An exposed β-strand flanked by a helix poses two chemical problems for a binder. The strand offers backbone groups that need precisely aligned hydrogen-bond partners, while the helix mixes nonpolar, aromatic and charged side chains over a short distance. The site studied here was of this kind, and belonged to a cyclic-phosphate processing Receiver domain-containing protein from Oscillospiraceae. All structures and binding outcomes described are computational predictions, and none came from an assay.

Target sequence: MKLFLDDIRNEPSGYVLVRSFEDCIFELGTKDYDTVSLDYSLGERFTGLDVLKWMVRNNKFPKSLNIHSTHSYGRSEMAYYIHTHFPKGYLFTMGAAK

Starting minibinder, of 83 residues: DEEDEEDEPYYTVRIDGSEDSDAADSKFRIKIVGNKGLKLEKVYDLSDENLSPEERHELRYKYFKEFMSLIDELEEELRREEQ

The two are predicted to dock like this:
């Protein structure tokens, strides 16, 4: 299954859309998503970075993680969090969700 | 052609830490491979023995942010060249 988190944009074909942090972590906690694509800004106090923190706390890492945000600061912070807290050598992507 | 979503920039980022090495040996490598021929690899050296753990953390963050800024600049340049 593929999960797409974005508060404004619609999902690519084959993705389940969630538009908030809370809905995202509910889906991640109750279903097996092998592909996850995250925005940074969600129009609320939580961001895509908070989803990454949830993944670490719950020891749940998708096989394919993408950051589709074009927010320079946000994607840098997300990438750095992955670098410092995710398993060593973890691969992720940036750009349009595939 | 240029409107095809399959032609959007897409990057696979691999970040290798200084696995299993002492703090004095710490190096990390960032490798990005993109679908539009973008390839960028840099090795950052954090092995200066005079760095405290806090200083090493700050330097790692600084280097990482500099690398990400370079990606932003290259991405912008690629968009201009396609137009």
């Amino acid at each position: 299954m593929k999960l797409f988190l974005d508060d404004i944009r619609n999902e690519p074909s084959g993705y389940v859309l969630v538009r908030s942090f809370e809905d995202c972590i509910f889906e991640l906690g109750t279903k097996d998503y092998d592909t996850v694509s995250l925005d940074y800004s969600l129009g609320e106090r939580f961001t895509g970075l908070d989803v990454l923190k949830w993944m670490v706390r719950n020891n749940k890492f998708p096989k394919s993680l993408n950051i589709h945000s074009t927010h320079s600061y946000g994607r840098s912070e997300m990438a750095y969090y992955i670098h410092t807290h995710f398993p060593k050598g973890y691969l992720f992507t940036m750009g349009a969700a595939k | 052609d240029e409107e095809d979503e399959e032609d959007e920039p897409y990057y696979t980022v691999r970040i290798d830490g200084s696995e299993d090495s002492d703090a004095a040996d710490s190096k990390f490598r960032i490798k990005i491979v993109g679908n539009k021929g973008l390839k960028l690899e840099k090795v950052y050296d954090l092995s200066d023995e005079n760095l405290s753990p806090e200083e090493r953390h700050e330097l790692r963050y600084k280097y990482f942010k500099e690398f990400m800024s370079l990606i932003d600049e290259l991405e912008e340049e690629l968009r201009r060249e396609e137009q």

In the starting model, the binder's first strand paired with the target strand at Phe92 and Met94, and its helix lay against the target helix spanning Ser72 to Thr84. Each mutant was built from, and compared with, the best design so far, termed the incumbent.

## Mutant 1: Y10T

Y10T left predicted affinity about unchanged. Tyr10, on the binder's first strand, had rested against the target's Thr93 and Lys98, whereas threonine only grazed Met94, Gly95, Ala96 and Lys98. The ring therefore appeared dispensable. The starting design remained the incumbent.

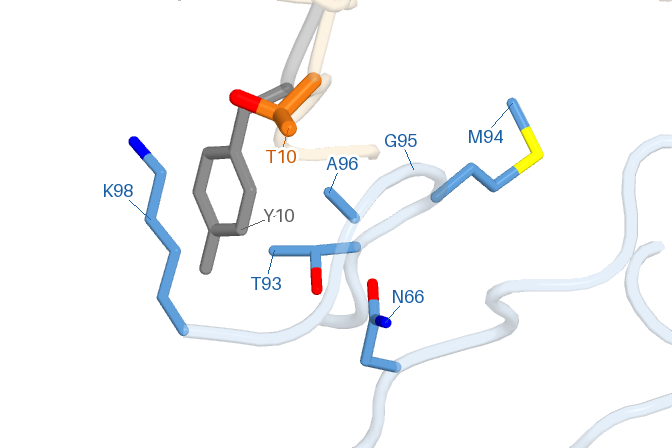
Y10T near the target's Thr93, Met94 and Lys98, with the old side chain gray, the new one orange and target residues blue. The close-ups each come from a single predicted structure, whose polar contacts are dashed; only those that persist from model to model count as bonds in the text.

## Mutant 2: V13F+R14K

The V13F+R14K mutant was a stronger predicted binder than the incumbent. On the first strand, Phe13 preserved valine's backbone hydrogen bond to the target's Phe92 and its packing against Phe92 and Met94. Lys14 settled against the target's Leu91, which arginine had only brushed. Greater nonpolar burial could explain the gain, although neither mutation was isolated. Both were carried forward.

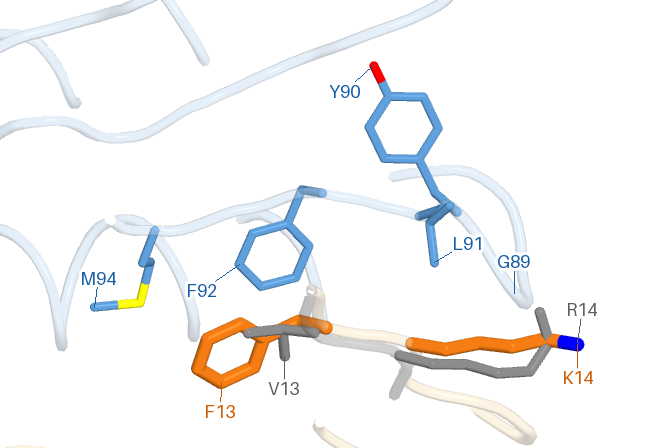
V13F+R14K beside the target's Leu91, Phe92 and Met94.

## Mutant 3: K65M

K65M was judged a gain for predicted binding. Lys65, on the binder helix, had formed a salt bridge with the target's Glu77 in the starting model, but in the incumbent it scarcely reached Ser76 and Glu77. Methionine lay against both and against Tyr80, suggesting that a flexible nonpolar chain served better than a poorly engaged charge. The mutation was retained.

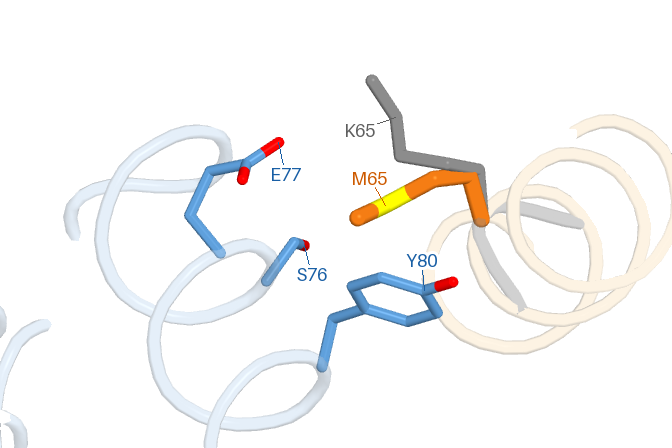
K65M with the target's Ser76, Glu77 and Tyr80.

## Mutant 4: M68Y

With M68Y, the binder was predicted to hold the target far less well. Met68 extended from the binder helix to the target's Ser76, Ala79 and Met94, bridging helix and strand. The mutant could not be placed reliably, perhaps because a rigid phenol ring did not fit that junction. Methionine was kept.

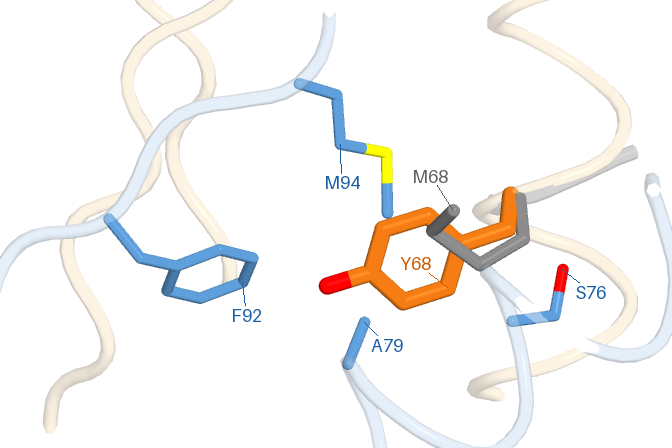
M68Y among the target's Ser76, Ala79, Phe92 and Met94.

## Mutant 5: G17S

In predicted binding, G17S was essentially unchanged. Gly17, in a binder loop, had only skirted the target's His83, and serine made no persistent contact. Its hydroxyl apparently found no partner on the target, and the incumbent stood.

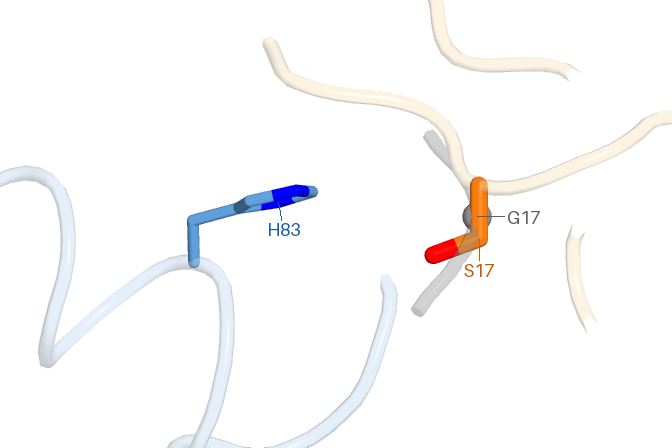
G17S near the target's His83.

## Mutant 6: R60L

R60L sharply lowered predicted affinity. Arg60, on the binder helix, had lain against the target's Tyr80 and His83 and hydrogen-bonded to the latter. Leucine retained only Tyr80, probably because it lacked both the reach and the polar tip needed for the histidine. The mutation was discarded.

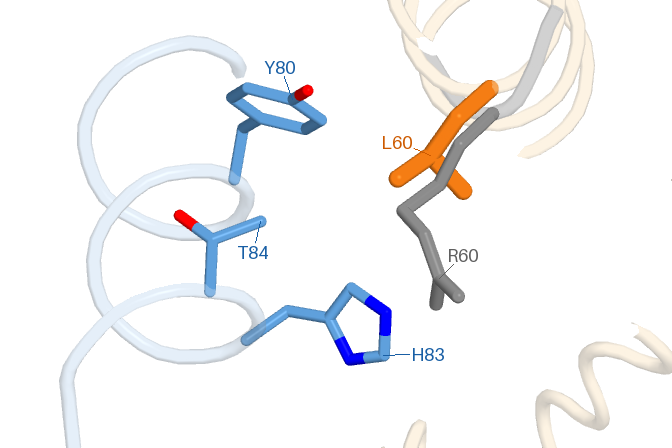
R60L beside the target's Tyr80, His83 and Thr84.

## Mutant 7: Y11F+M68N

Y11F+M68N was a much weaker predicted binder than the incumbent. The binder's strand residue Tyr11 had formed a backbone hydrogen bond with the target's Met94, which its helix residue Met68 also touched. No dependable complex emerged. Because phenylalanine preserves the backbone and ring, the short, polar asparagine was the likelier cause, but this was not tested separately. Neither mutation was kept.

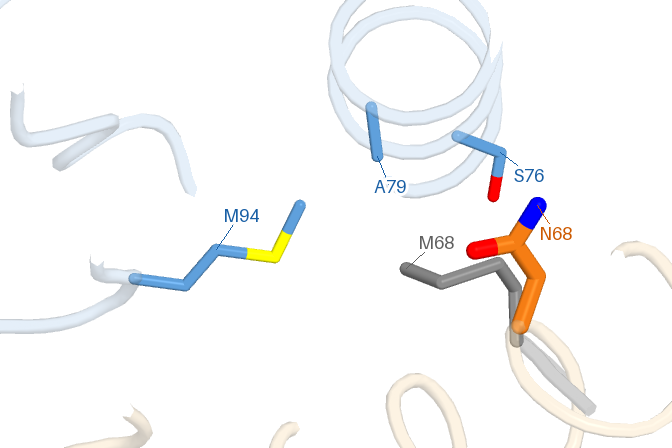
The M68N mutation with the target's Ser76, Ala79 and Met94.

## Mutant 8: Y10M+F64H

Y10M+F64H amounted to a large loss of predicted binding. In the incumbent, Tyr10 hydrogen-bonded to the target's Thr93, while Phe64, on the binder helix, nestled among the target's Ala79, Tyr80 and His83. The mutant's placement was uncertain. The earlier tolerance of Y10T pointed toward the smaller, more polar ring at position 64, without proving it responsible. The pair was rejected.

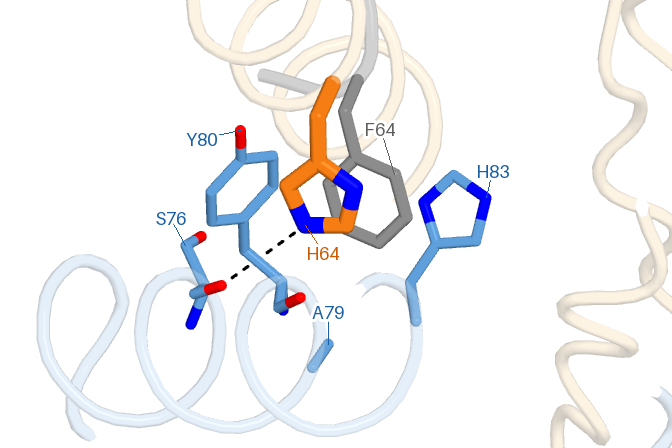
The F64H mutation among the target's Ser76, Ala79, Tyr80 and His83.

## Mutant 9: D72S

With D72S, the binder's predicted grip was about the same. Asp72, on the binder helix, had formed a salt bridge with the target's Arg75, and serine hydrogen-bonded to that arginine instead. A neutral polar partner thus seemed adequate, but it did not displace the incumbent.

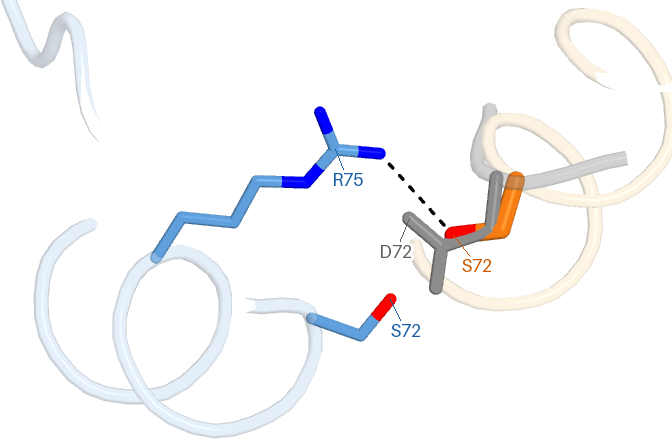
The binder's D72S facing the target's Ser72 and Arg75.

## Mutant 10: F64I

Predicted binding was severely impaired by F64I. Isoleucine still met the target's Tyr80 and His83 but lost Ala79. New hydrogen bonds elsewhere, from the binder's Ile15 to the target's Gly89 and from its His57 to Tyr80, did not compensate. A branched aliphatic chain probably filled this space less well than a flat ring, and Phe64 stayed.

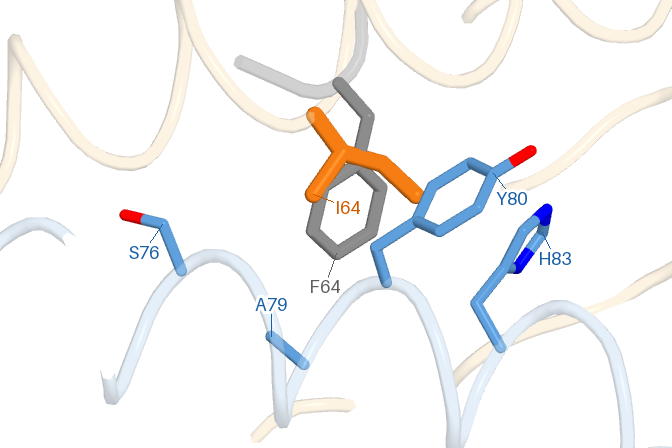
F64I with the target's Ala79, Tyr80 and His83.

## Mutant 11: F13E

F13E greatly reduced predicted affinity. The binder moved on the target, leaving Glu13 in only marginal contact with His83, and the backbone hydrogen bonds to the target's Phe92 and Met94 were lost. The cost of burying a carboxylate against those nonpolar residues plausibly disrupted strand pairing. The mutation was dropped.

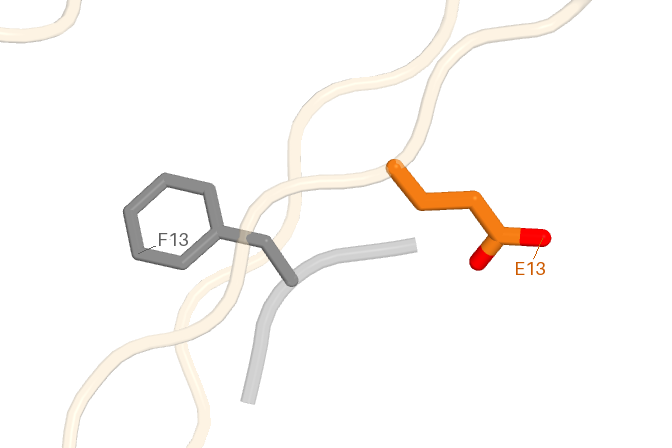
F13E, with the old binder laid onto the new pose and no target residue close enough to be drawn.

## Mutant 12: D20N

The D20N mutant was comparable to the incumbent in predicted binding. Neither aspartate nor asparagine at this binder loop position engaged the target consistently, so removing the charge presumably cost little. The incumbent was unchanged.

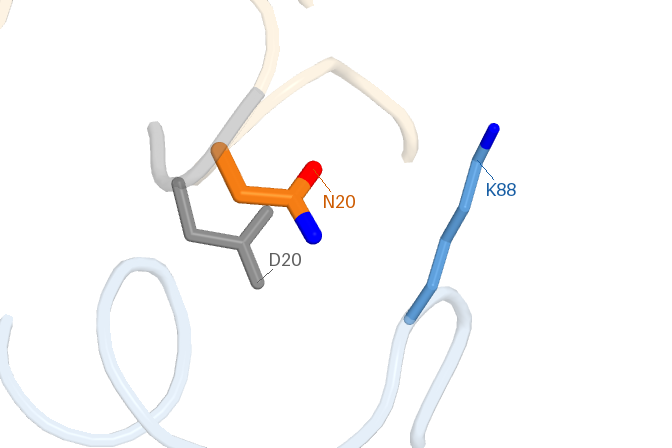
D20N near the target's Lys88.

## Mutant 13: F64L

F64L represented a major loss for predicted binding. Replacing the ring that met the target's Ala79, Tyr80 and His83 left no credible bound arrangement. Taken with F64I, this suggested that hydrophobicity alone was insufficient and that phenylalanine's size and planarity mattered. Leucine was not adopted.

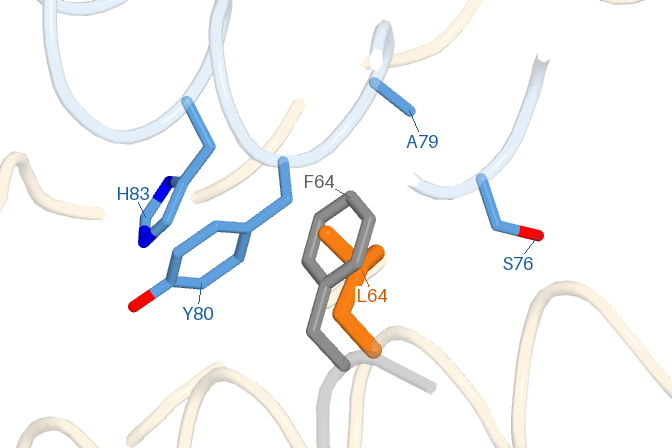
F64L among the target's Ser76, Ala79, Tyr80 and His83.

## Mutant 14: Y61E

With Y61E, the modelled hold on the target weakened. Tyr61, on the binder helix, had hydrogen-bonded to the target's Glu77 and leaned against Glu77 and Tyr80. Glutamate retained only Tyr80, and the binder's Met65 also lost Glu77. Exchanging a hydrogen-bond donor for a like charge probably repelled that acidic residue. Tyrosine was kept.

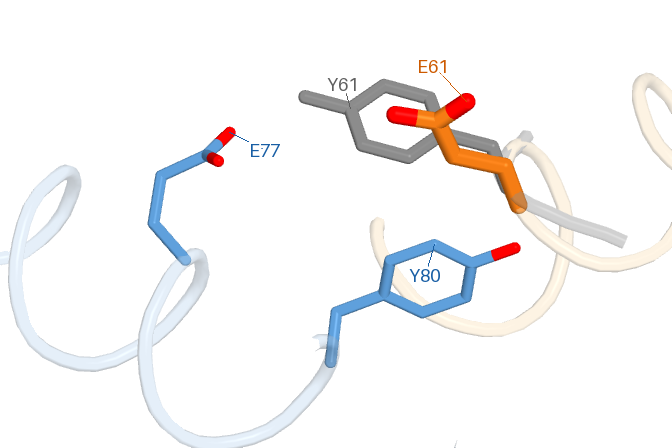
Y61E facing the target's Glu77 and Tyr80.

## Mutant 15: F13P

In predicted binding, F13P was badly impaired. Proline still touched the target's Met94, but the binder was displaced and lost its backbone hydrogen bonds to Phe92 and Met94. Proline lacks an amide hydrogen and fits poorly within β-strands, which would account for the broken pairing. The mutation was rejected.

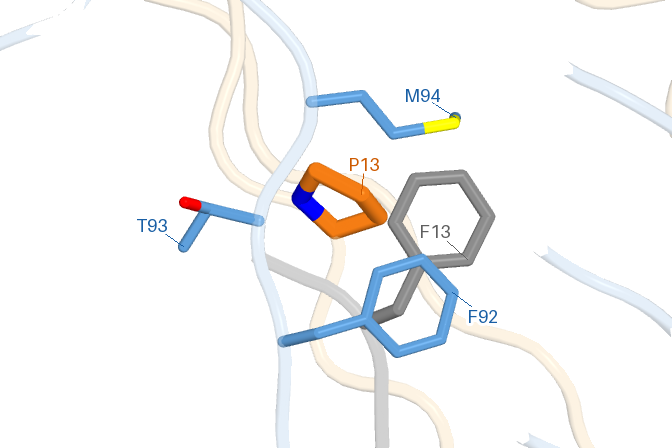
F13P beside the target's Phe92, Thr93 and Met94.

## Mutant 16: Y10D

Y10D had little effect on predicted affinity. Aspartate gave up tyrosine's contacts with the target's Thr93 and Lys98, but stayed against Gly95 and formed a backbone hydrogen bond with Met94. As with threonine, the side chain here appeared to matter little, and the incumbent remained.

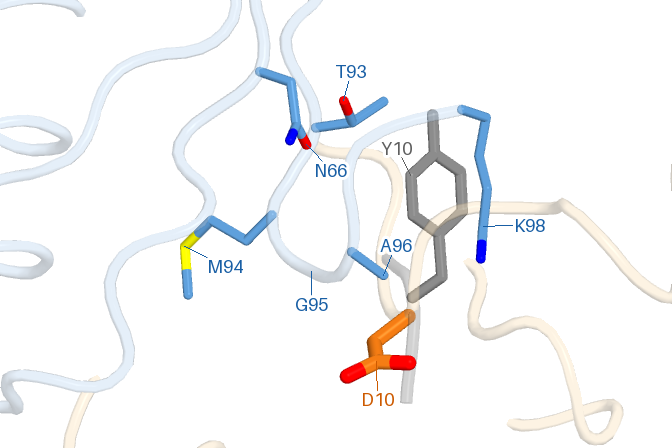
Y10D near the target's Thr93, Met94, Gly95 and Lys98.

## Mutant 17: F28N

F28N was a far weaker predicted binder than the incumbent. Phe28, on the binder's second strand, had rested against the target's His83. Asparagine made no lasting contact, and the hydrogen bond from the binder's Arg60 to His83 also disappeared. The ring may have both covered the histidine and organized neighbouring binder side chains. Phenylalanine was retained.

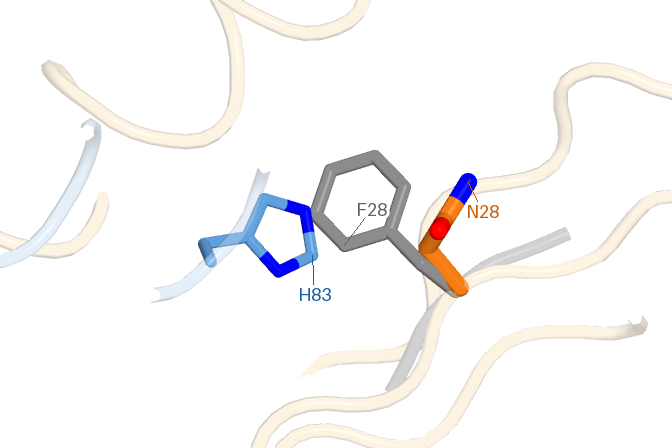
F28N with the target's His83.

## Mutant 18: D72S+E75P

D72S+E75P was judged a heavy loss for predicted binding. The binder's helix residues Asp72 and Glu75 had each formed a salt bridge with the target's Arg75. Serine now only grazed the target's Ser72 and Arg75, and proline did not engage. Since D72S alone was tolerated, E75P was implicated, whether through helix distortion or removal of the remaining charge. The pair was discarded.

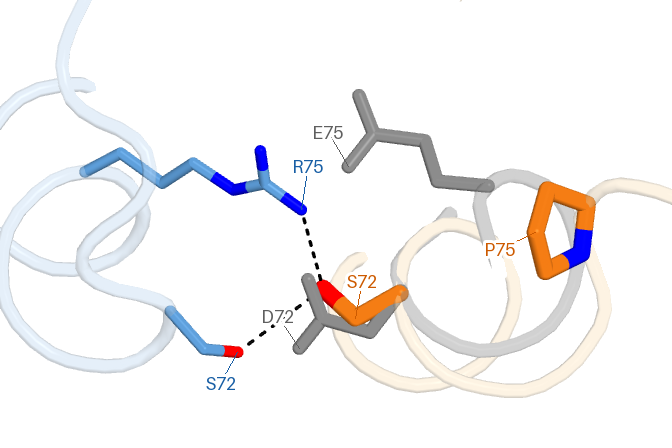
The binder's D72S+E75P opposite the target's Ser72 and Arg75.

## Mutant 19: D72E

With D72E, the binder was predicted to grip the target better. Glutamate kept the salt bridge to the target's Arg75 and added a hydrogen bond to the target's Ser72, although the binder's Met68 lost contact with Ala79. The extra methylene probably allowed the carboxylate to reach both partners. This mutant became the incumbent.

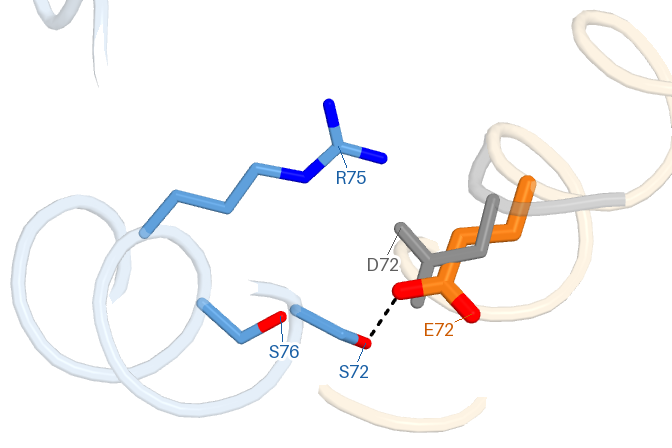
The binder's D72E with the target's Ser72, Arg75 and Ser76.

## Requirements of the site

The best design overall carried V13F+R14K+K65M+D72E. Its interface was modelled with confidence, and its predicted binding was far better than that of the starting design.

Final sequence: DEEDEEDEPYYTFKIDGSEDSDAADSKFRIKIVGNKGLKLEKVYDLSDENLSPEERHELRYKYFMEFMSLIEELEEELRREEQ

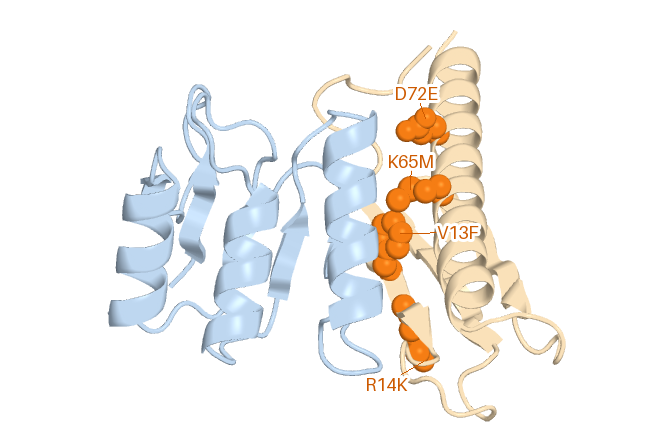
The final complex, with the target pale blue, the binder pale orange and side chains that differ from the start as orange spheres.

The predictions favored intact backbone pairing of binder positions 11 and 13 with the target's Met94 and Phe92, with a nonpolar side chain at 13. Phe13 and Lys14 were favored as a pair. Around the target's Ala79, Tyr80 and His83, the models preferred phenylalanine at binder positions 64 and 28 and a long hydrogen-bonding arginine at 60. Flexible methionines suited binder positions 65 and 68, and tyrosine at 61 complemented the target's Glu77. The target's Arg75 was best met by glutamates at binder positions 72 and 75.

Binder positions 10, 17 and 20 tolerated the single substitutions tried. The predictions argued against glutamate or proline at 13, aliphatic replacements at 64, tyrosine at 68, shorter side chains at 28 and 60, an acid at 61 and, probably, proline at 75.